# Reading the interface between a minibinder and a DNA methyltransferase

The surface this minibinder covered on 6-O-methylguanine-DNA methyltransferase from Debaryomycetaceae mixed short stretches of helix with loops, and presented aromatic rings, small polar residues and charges of both signs. The 77-residue binder lay across it with two helices. All structures and binding effects here were computed rather than measured, so they may be mistaken.

Target sequence: MKITDESKVFYHSVYALIGKIPYGKVTSYGHIAYLLNRPQNSRLVGSSLKHLKFIAESLNREANPEDIIEPESVPWWRVISSAGKISPRGNSDNESRQARFLREEGVEVSNAYRIDLEKYGWFPDEVDF

Starting binder: SLLEEIRRLEALLEEAIETIQAIEDLYEDAYEEGASEEKLAEVFKKMKEMYPYRRYLFRRLREVKRRYEAAMRRLNQ

Predicted starting complex, target first:
């Protein structure tokens, strides 16, 4: 995957925003894109999480120390579909892992990988970086 | 009644969630088909309207449920 300068800014913003999702809460790919004023590309948010390790490594090559993205510190598991479902935007094994991570935070995840967005959803109109 | 309002808001919220998913799918399909910048902007405008509406419904539903639960606690005293 080729990463342009414009794409680098997008990815940094996605990962920073995901870091703002409160512990024990979830949001959607589309809402992240909305907060970044890019709701048209919720799939790009999904793909940024699917390729988190690769993209972070690419960004880190030229990053200042304060801009280093540690993949393990990005709470990717807190991002689900707008329908309230754990979405297979990564590899297929990540669905059960995502459910486990969310359950460890006290989020109820059904056997069908559904989450009550009324109880656990985080959908602000804006976020300060 | 508060219970009737809860049920009405729950139905509206379910509709909003389904609509958001459908609009996101429509945008993706249009994008992959090479739709014009103008067409994509039209779908984007609908998306921008739906996200605040969904947030409003979540807030309203939580508010009415709190009032219902408080009323029920008073009746149980």
């Amino acid at each position: 995957m080729k990463i342009t300068d414009e794409s680098k800014v997008f990815y940094h913003s996605v990962y920073a925003l995901i870091g703002k999702i409160p512990y024990g809460k979830v949001t959607s790919y589309g809402h992240i894109a909305y907060l970044l004023n890019r709701p048209q590309n919720s799939r790009l948010v999904g793909s940024s999480l699917k390729h988190l390790k690769f993209i972070a490594e690419s960004l880190n090559r030229e990053a200042n120390p304060e801009d280093i993205i540690e993949p393990e510190s990005v709470p990717w598991w807190r991002v689900i579909s707008s329908a309230g479902k754990i979405s297979p935007r990564g590899n297929s094994d990540n669905e059960s892992r995502q459910a486990r991570f969310l359950r460890e935070e006290g989020v109820e995840v059904s056997n069908a990988y559904r989450i009550d967005l009324e109880k656990y959803g985080w959908f602000p109109d804006e976020v300060d970086f | 009644s508060l219970l009737e309002e809860i049920r009405r808001l729950e139905a509206l919220l379910e509709e909003a969630i389904e609509t958001i998913q459908a609009i996101e799918d429509l945008y993706e399909d249009a994008y992959e088909e090479g739709a014009s910048e103008e067409k994509l902007a039209e779908v984007f405008k609908k998306m921008k309207e739906m996200y605040p509406y969904r947030r409003y419904l979540f807030r309203r539903l939580r508010e009415v449920k709190r009032r219902y639960e408080a009323a029920m606690r008073r009746l149980n005293q």

Each mutant was made from the best design so far and compared with it.

## 1. Y27T

Tyr27, on the binder's first helix, rested against the target's Gln40. Swapping in threonine made for a much worse predicted binder, with no reliable docking position, and the swap was dropped. Threonine was probably too short to replace the ring.

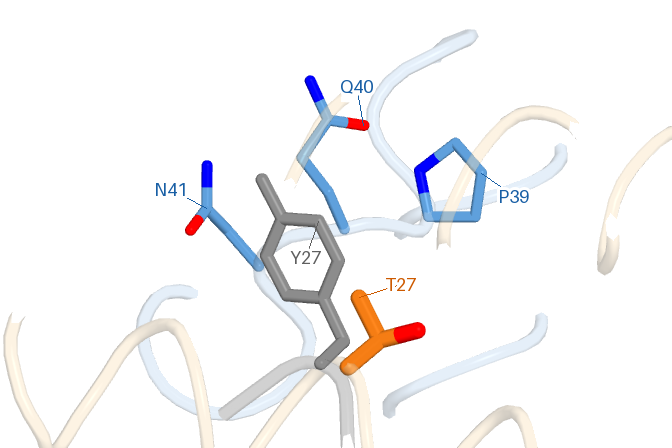
Y27T laid onto the earlier design's pose, with the old side chain gray, the new one orange, and target Pro39, Gln40 and Asn41 blue. Here and below, any dashes link polar atoms that lie close in one sampled model; only those that persist from model to model count as bonds in the text.

## 2. L61Y

Leu61, on the binder's second helix, leaned on the target's Glu118. The model suggested that L61Y left affinity far lower than before. No convincing complex emerged, perhaps because the ring was too bulky here, and leucine stayed.

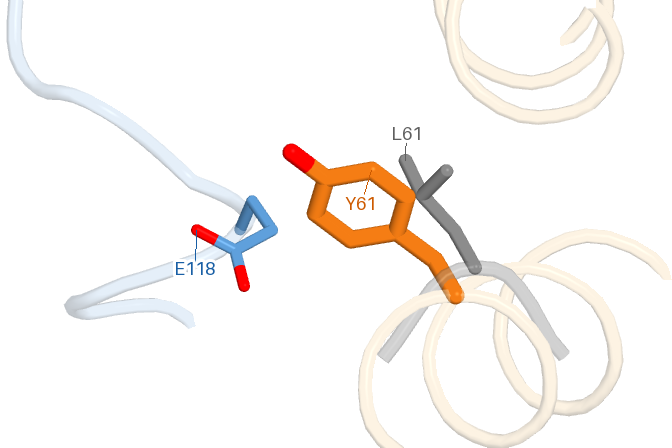
L61Y beside target Glu118.

## 3. R55H

Binder Arg55 hydrogen-bonded to the backbone of target Phe123, touched Pro124 and Asp125, and formed a salt bridge with the latter. For the R55H mutant, the interface was predicted to bind worse, so arginine remained. The pose was uncertain, but a shorter, mostly neutral histidine would likely struggle to keep that charge pair.

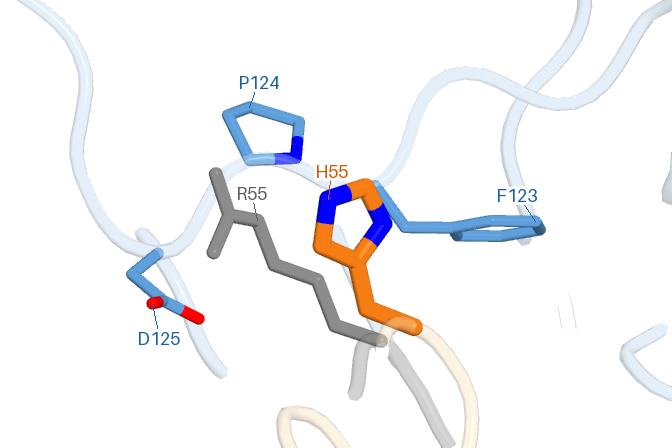
R55H with target Phe123, Pro124 and Asp125.

## 4. L61D

This swap put aspartate where binder Leu61 met target Glu118. It made for a far weaker binder in the calculation and was discarded. The binder found no dependable placement; losing a nonpolar contact while bringing two acids together was a plausible cause.

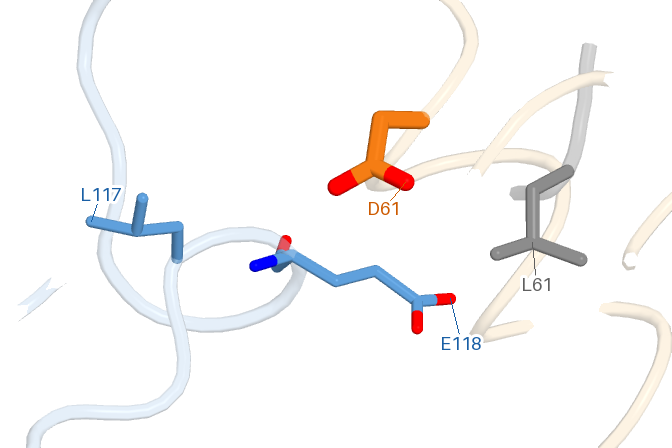
L61D overlaid on the earlier pose, near target Leu117 and Glu118.

## 5. R54N

Binder Arg54 hydrogen-bonded to the target's His31 and lay against its Phe123. The model put affinity with R54N far below the previous level and could not settle on a pose. Asparagine can form hydrogen bonds, but probably lacked the reach to serve both partners. Arginine was retained.

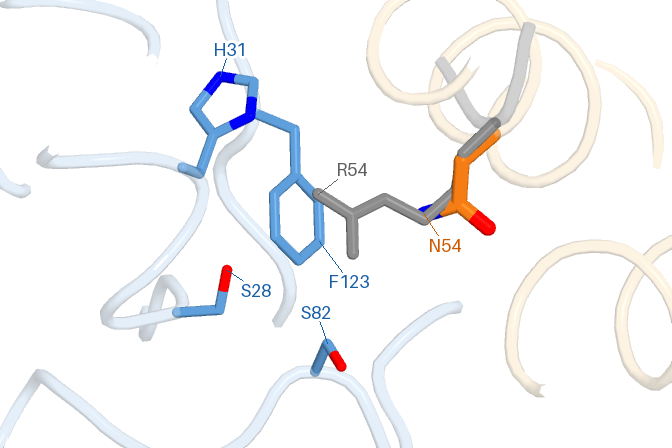
R54N among target Ser28, His31, Ser82 and Phe123.

## 6. L61N

Here a neutral amide replaced binder Leu61, the neighbor of target Glu118. The mutant's interface was expected to bind far worse, and its geometry was unresolved. Charge repulsion could not explain this result, which suggested that leucine's nonpolar character and shape both mattered. Leucine kept its place.

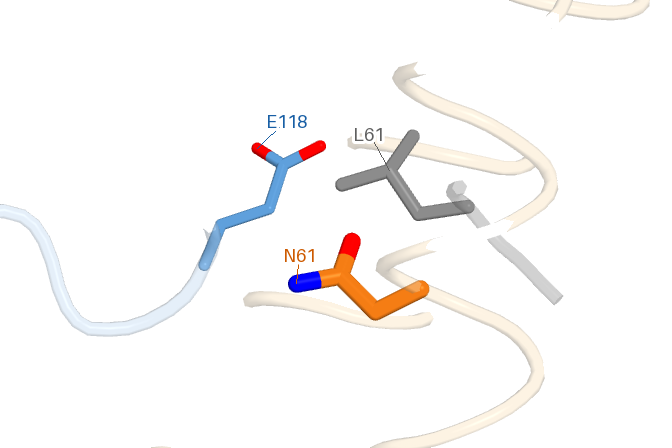
L61N placed on the earlier pose, next to target Glu118.

## 7. R54H

Histidine took the place of binder Arg54, which spanned target His31 and Phe123. R54H made for a much poorer modelled binder and was set aside. With no trustworthy pose, I could only infer that a compact polar ring was no substitute for a long, charged chain.

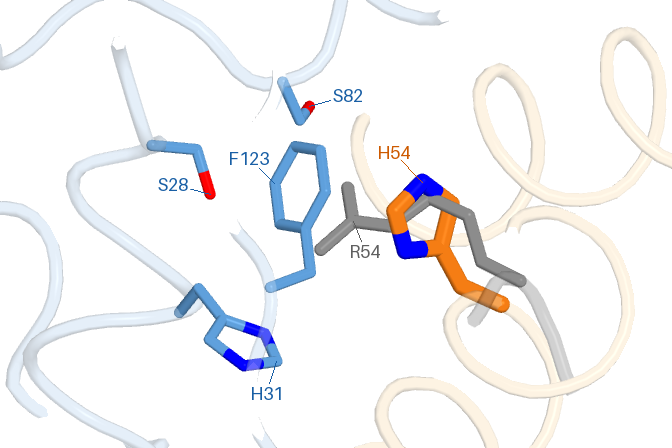
R54H with target Ser28, His31, Ser82 and Phe123.

## 8. K48L

Lys48, on the binder's second helix, only grazed target Pro39. The model suggested that K48L left affinity about where it was. Leucine settled against target Tyr34, while binder Gln21 gained a hydrogen bond to the backbone of target Ser82 and binder Glu28 a salt bridge with target Arg89. The added contacts did not explain the flat result, and the swap was not kept.

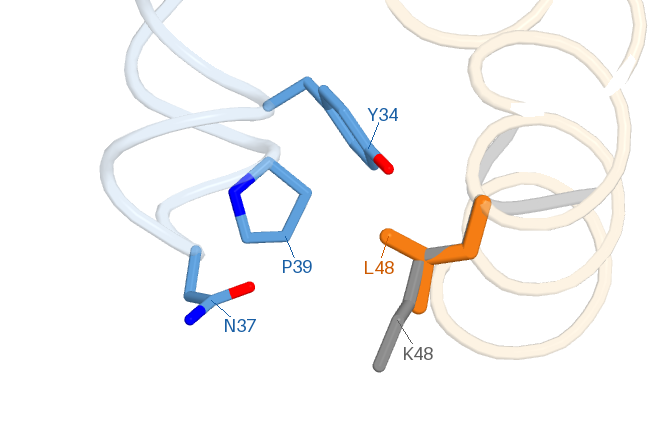
K48L near target Tyr34, Asn37 and Pro39.

## 9. L12E

Leu12, on the binder's first helix, had no lasting contact with the target. For the L12E mutant, predicted binding was little different, and the starting design stood.

Glutamate found no partner either. Elsewhere, binder Tyr27 reached target Pro39, and binder Glu28 touched target Gln40 and hydrogen-bonded to the Ser42 backbone. Binder Phe44, Tyr51 and Pro52 lost contact with target Gln40, Gly30 and Tyr34, respectively. These shifts may have cancelled out.

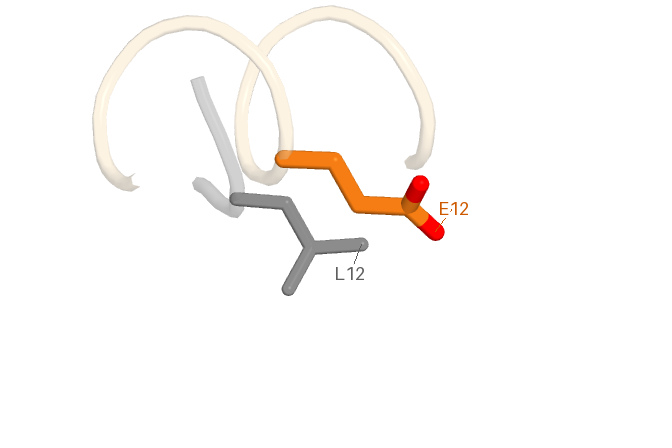
L12E, with no target residue close enough to draw.

## 10. R54G

Glycine removed the side chain through which binder Arg54 engaged target His31 and Phe123. That made for a far worse computed binder, without a credible bound arrangement, and it was rejected. Besides giving up those contacts, glycine may have loosened the helix.

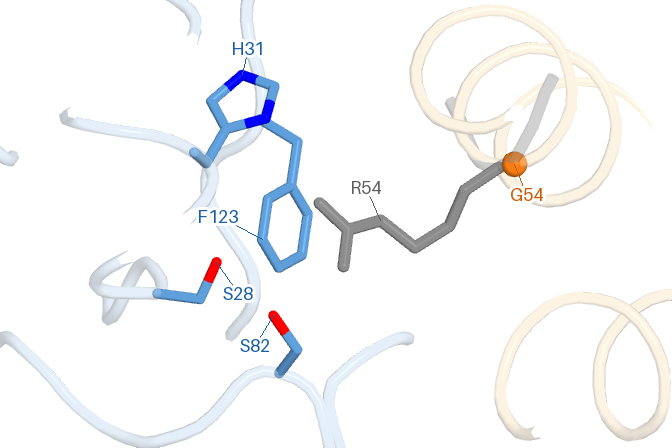
R54G superimposed on the earlier pose, with target Ser28, His31, Ser82 and Phe123.

## 11. E24V

Glu24, on the binder's first helix, hydrogen-bonded to target Ser82. According to the model, E24V left affinity much lower, so glutamate stayed. The docking was unreliable, but valine's side chain cannot accept a hydrogen bond, and it likely left the serine without its partner.

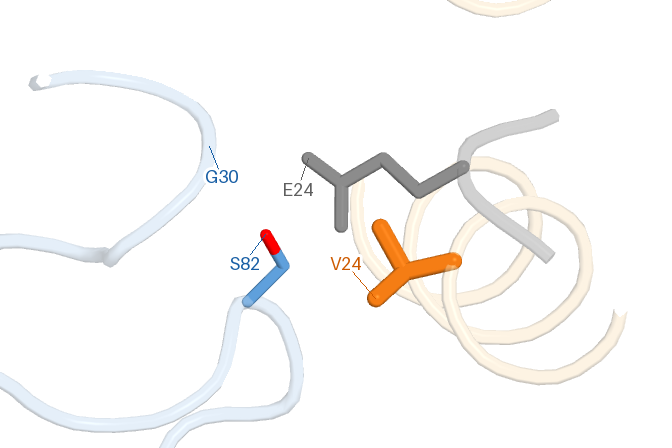
E24V beside target Gly30 and Ser82.

## 12. R54L

This mutant offered target His31 and Phe123 a leucine in place of binder Arg54. Its interface was predicted to bind worse, though the drop was smaller than with the earlier swaps here. Leucine may have kept some nonpolar contact while supporting the helix, but the pose was too doubtful to tell. It was not adopted.

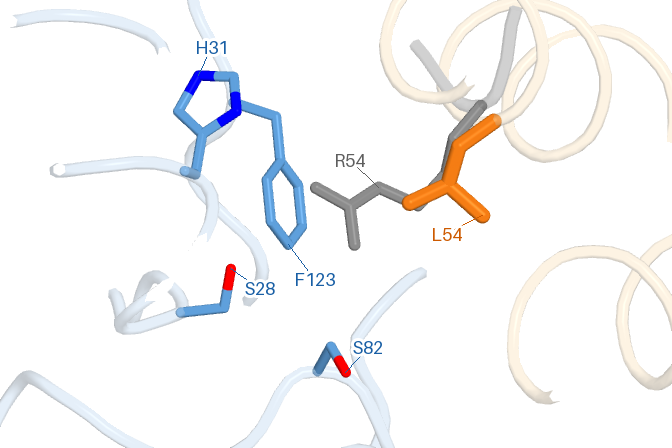
R54L among target Ser28, His31, Ser82 and Phe123.

## 13. R54I

Leucine's isomer, isoleucine, next replaced binder Arg54 at target His31 and Phe123. R54I made for a far weaker predicted binder with no clear docking position, and arginine remained. Isoleucine lacked arginine's length and charge, and its branching near the backbone probably suited the helix less than leucine's shape did.

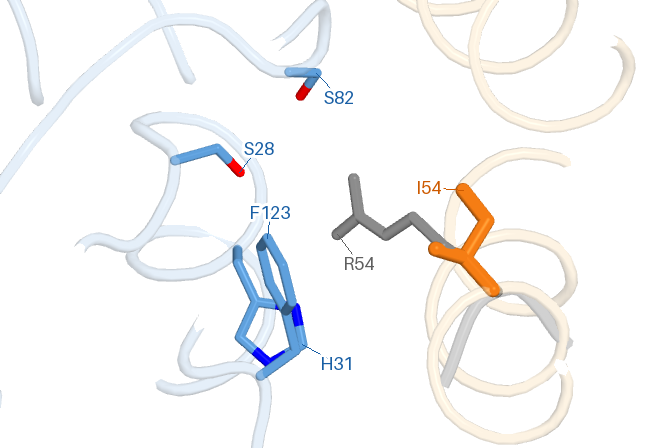
R54I laid onto the earlier pose, with target Ser28, His31, Ser82 and Phe123.

## 14. F58M

Phe58, on the binder's second helix, sat against target Leu117, Glu118 and Phe123. The model suggested that F58M left affinity far higher than before, and this became the best design so far.

Methionine kept Glu118 and Phe123 and traded Leu117 for Gly121. Binder Glu24, Tyr27 and Glu28 gained contacts with target Gly30, Pro39 and Gln40, respectively, while binder Phe44 left target Gln40 and binder Tyr51 left target Gly30. Binder Glu10 also no longer sat close to the like-charged target Glu118. A flexible chain may have fitted this patch better than a rigid ring, letting both helices reseat.

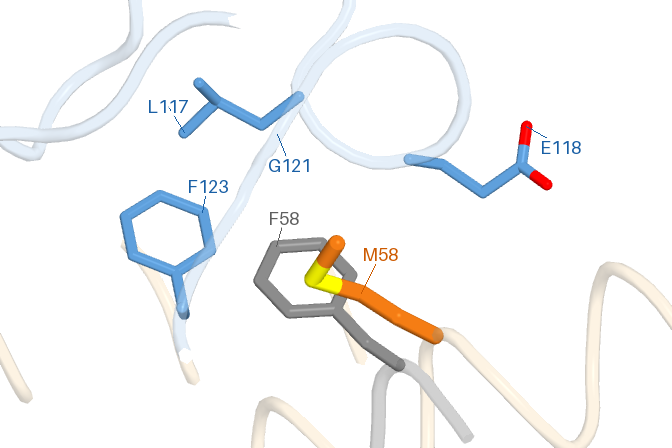
F58M with target Leu117, Glu118, Gly121 and Phe123.

## 15. I17Q

In the Met58 design, Ile17 on the binder's first helix touched target Ala83 and Leu117. For the I17Q mutant, the modelled interface bound better, and the swap was carried forward.

Glutamine preserved both contacts and added a hydrogen bond to the Ala83 backbone. Binder Gln21 now lay against target Ser82 and bonded to its backbone, and binder Arg62 formed a salt bridge with target Glu118. Binder Met47 lost target Tyr34 and Pro39, and binder Lys48 also lost Tyr34. The new polar pairings apparently outweighed those losses.

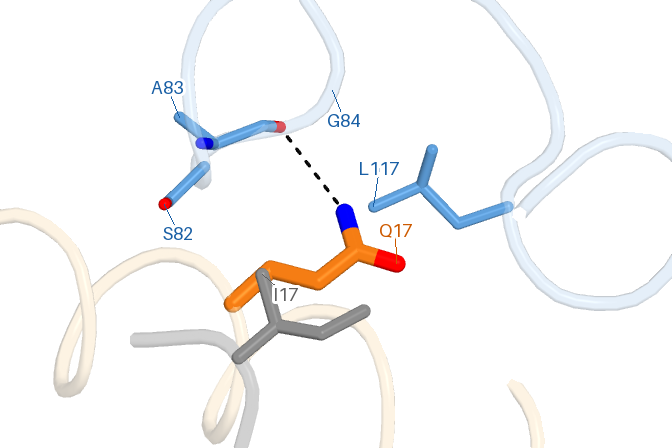
I17Q near target Ser82, Ala83, Gly84 and Leu117.

## 16. P52A

By this stage, Pro52 in the binder's second helix had no consistent contact with the target. P52A made for a better predicted binder and joined the two earlier swaps. Alanine made no steady contact itself, but binder Lys48 regained target Tyr34 and binder Tyr51 met target His31. Proline interrupts a helix's backbone hydrogen bonding, so alanine may have helped by positioning its neighbors on a more regular helix.

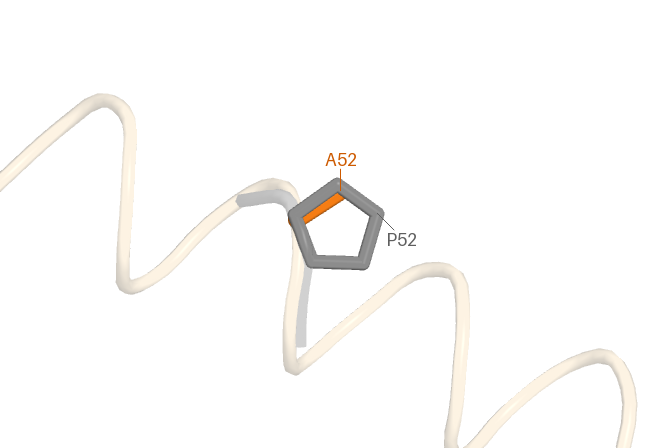
P52A, with no target residue near enough to show.

## 17. D29E

Asp29, on the binder's first helix, now formed a salt bridge with target Arg43. The model indicated that D29E left affinity roughly unchanged, and the swap was not taken up. The longer glutamate held no stable contact, and binder Asp25 also lost its bridge to Arg43, while binder Glu28 gained one. The neighboring acids seemed able to cover for one another.

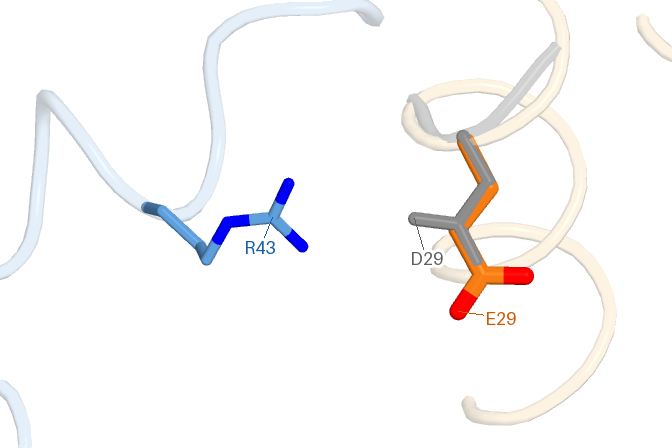
D29E beside target Arg43.

## The resulting design and what the predictions favored

The best design overall carried F58M, I17Q and P52A. It was predicted to bind far better than the start, with a confidently modelled interface.

Final binder: SLLEEIRRLEALLEEAQETIQAIEDLYEDAYEEGASEEKLAEVFKKMKEMYAYRRYLMRRLREVKRRYEAAMRRLNQ

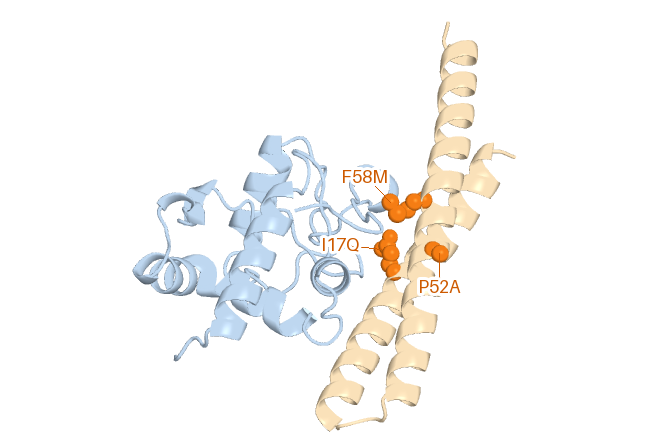
The whole final complex, with the target pale blue, the binder pale orange, and side chains that differ from the start as orange spheres.

On the binder's first helix, the predictions favored side chains able to hydrogen-bond to a target loop: Gln17 for the Ala83 backbone and Glu24 for Ser82, supported by binder Gln21. They also preferred the large ring of Tyr27 against target Pro39 and Gln40. Binder Asp25, Asp29 and Glu32 paired with target Arg43, where the exact arrangement of acids appeared flexible.

On the second helix, they favored long, positive side chains at Arg54, against target Phe123, and Arg55, opposite target Asp125. Arg54 beat every replacement tried, although its initial hydrogen bond to target His31 was absent from the final model. Flexible Met58 and aliphatic Leu61 suited the patch around target Glu118, whose charge was met by binder Arg62 and Lys65. Position 52 did better with helix-friendly alanine than with proline.

The changes to avoid, by these predictions, were shortening and neutralizing Arg54 or Arg55, putting small branched residues at binder positions 24 or 27, and making position 61 polar, acidic or bulky.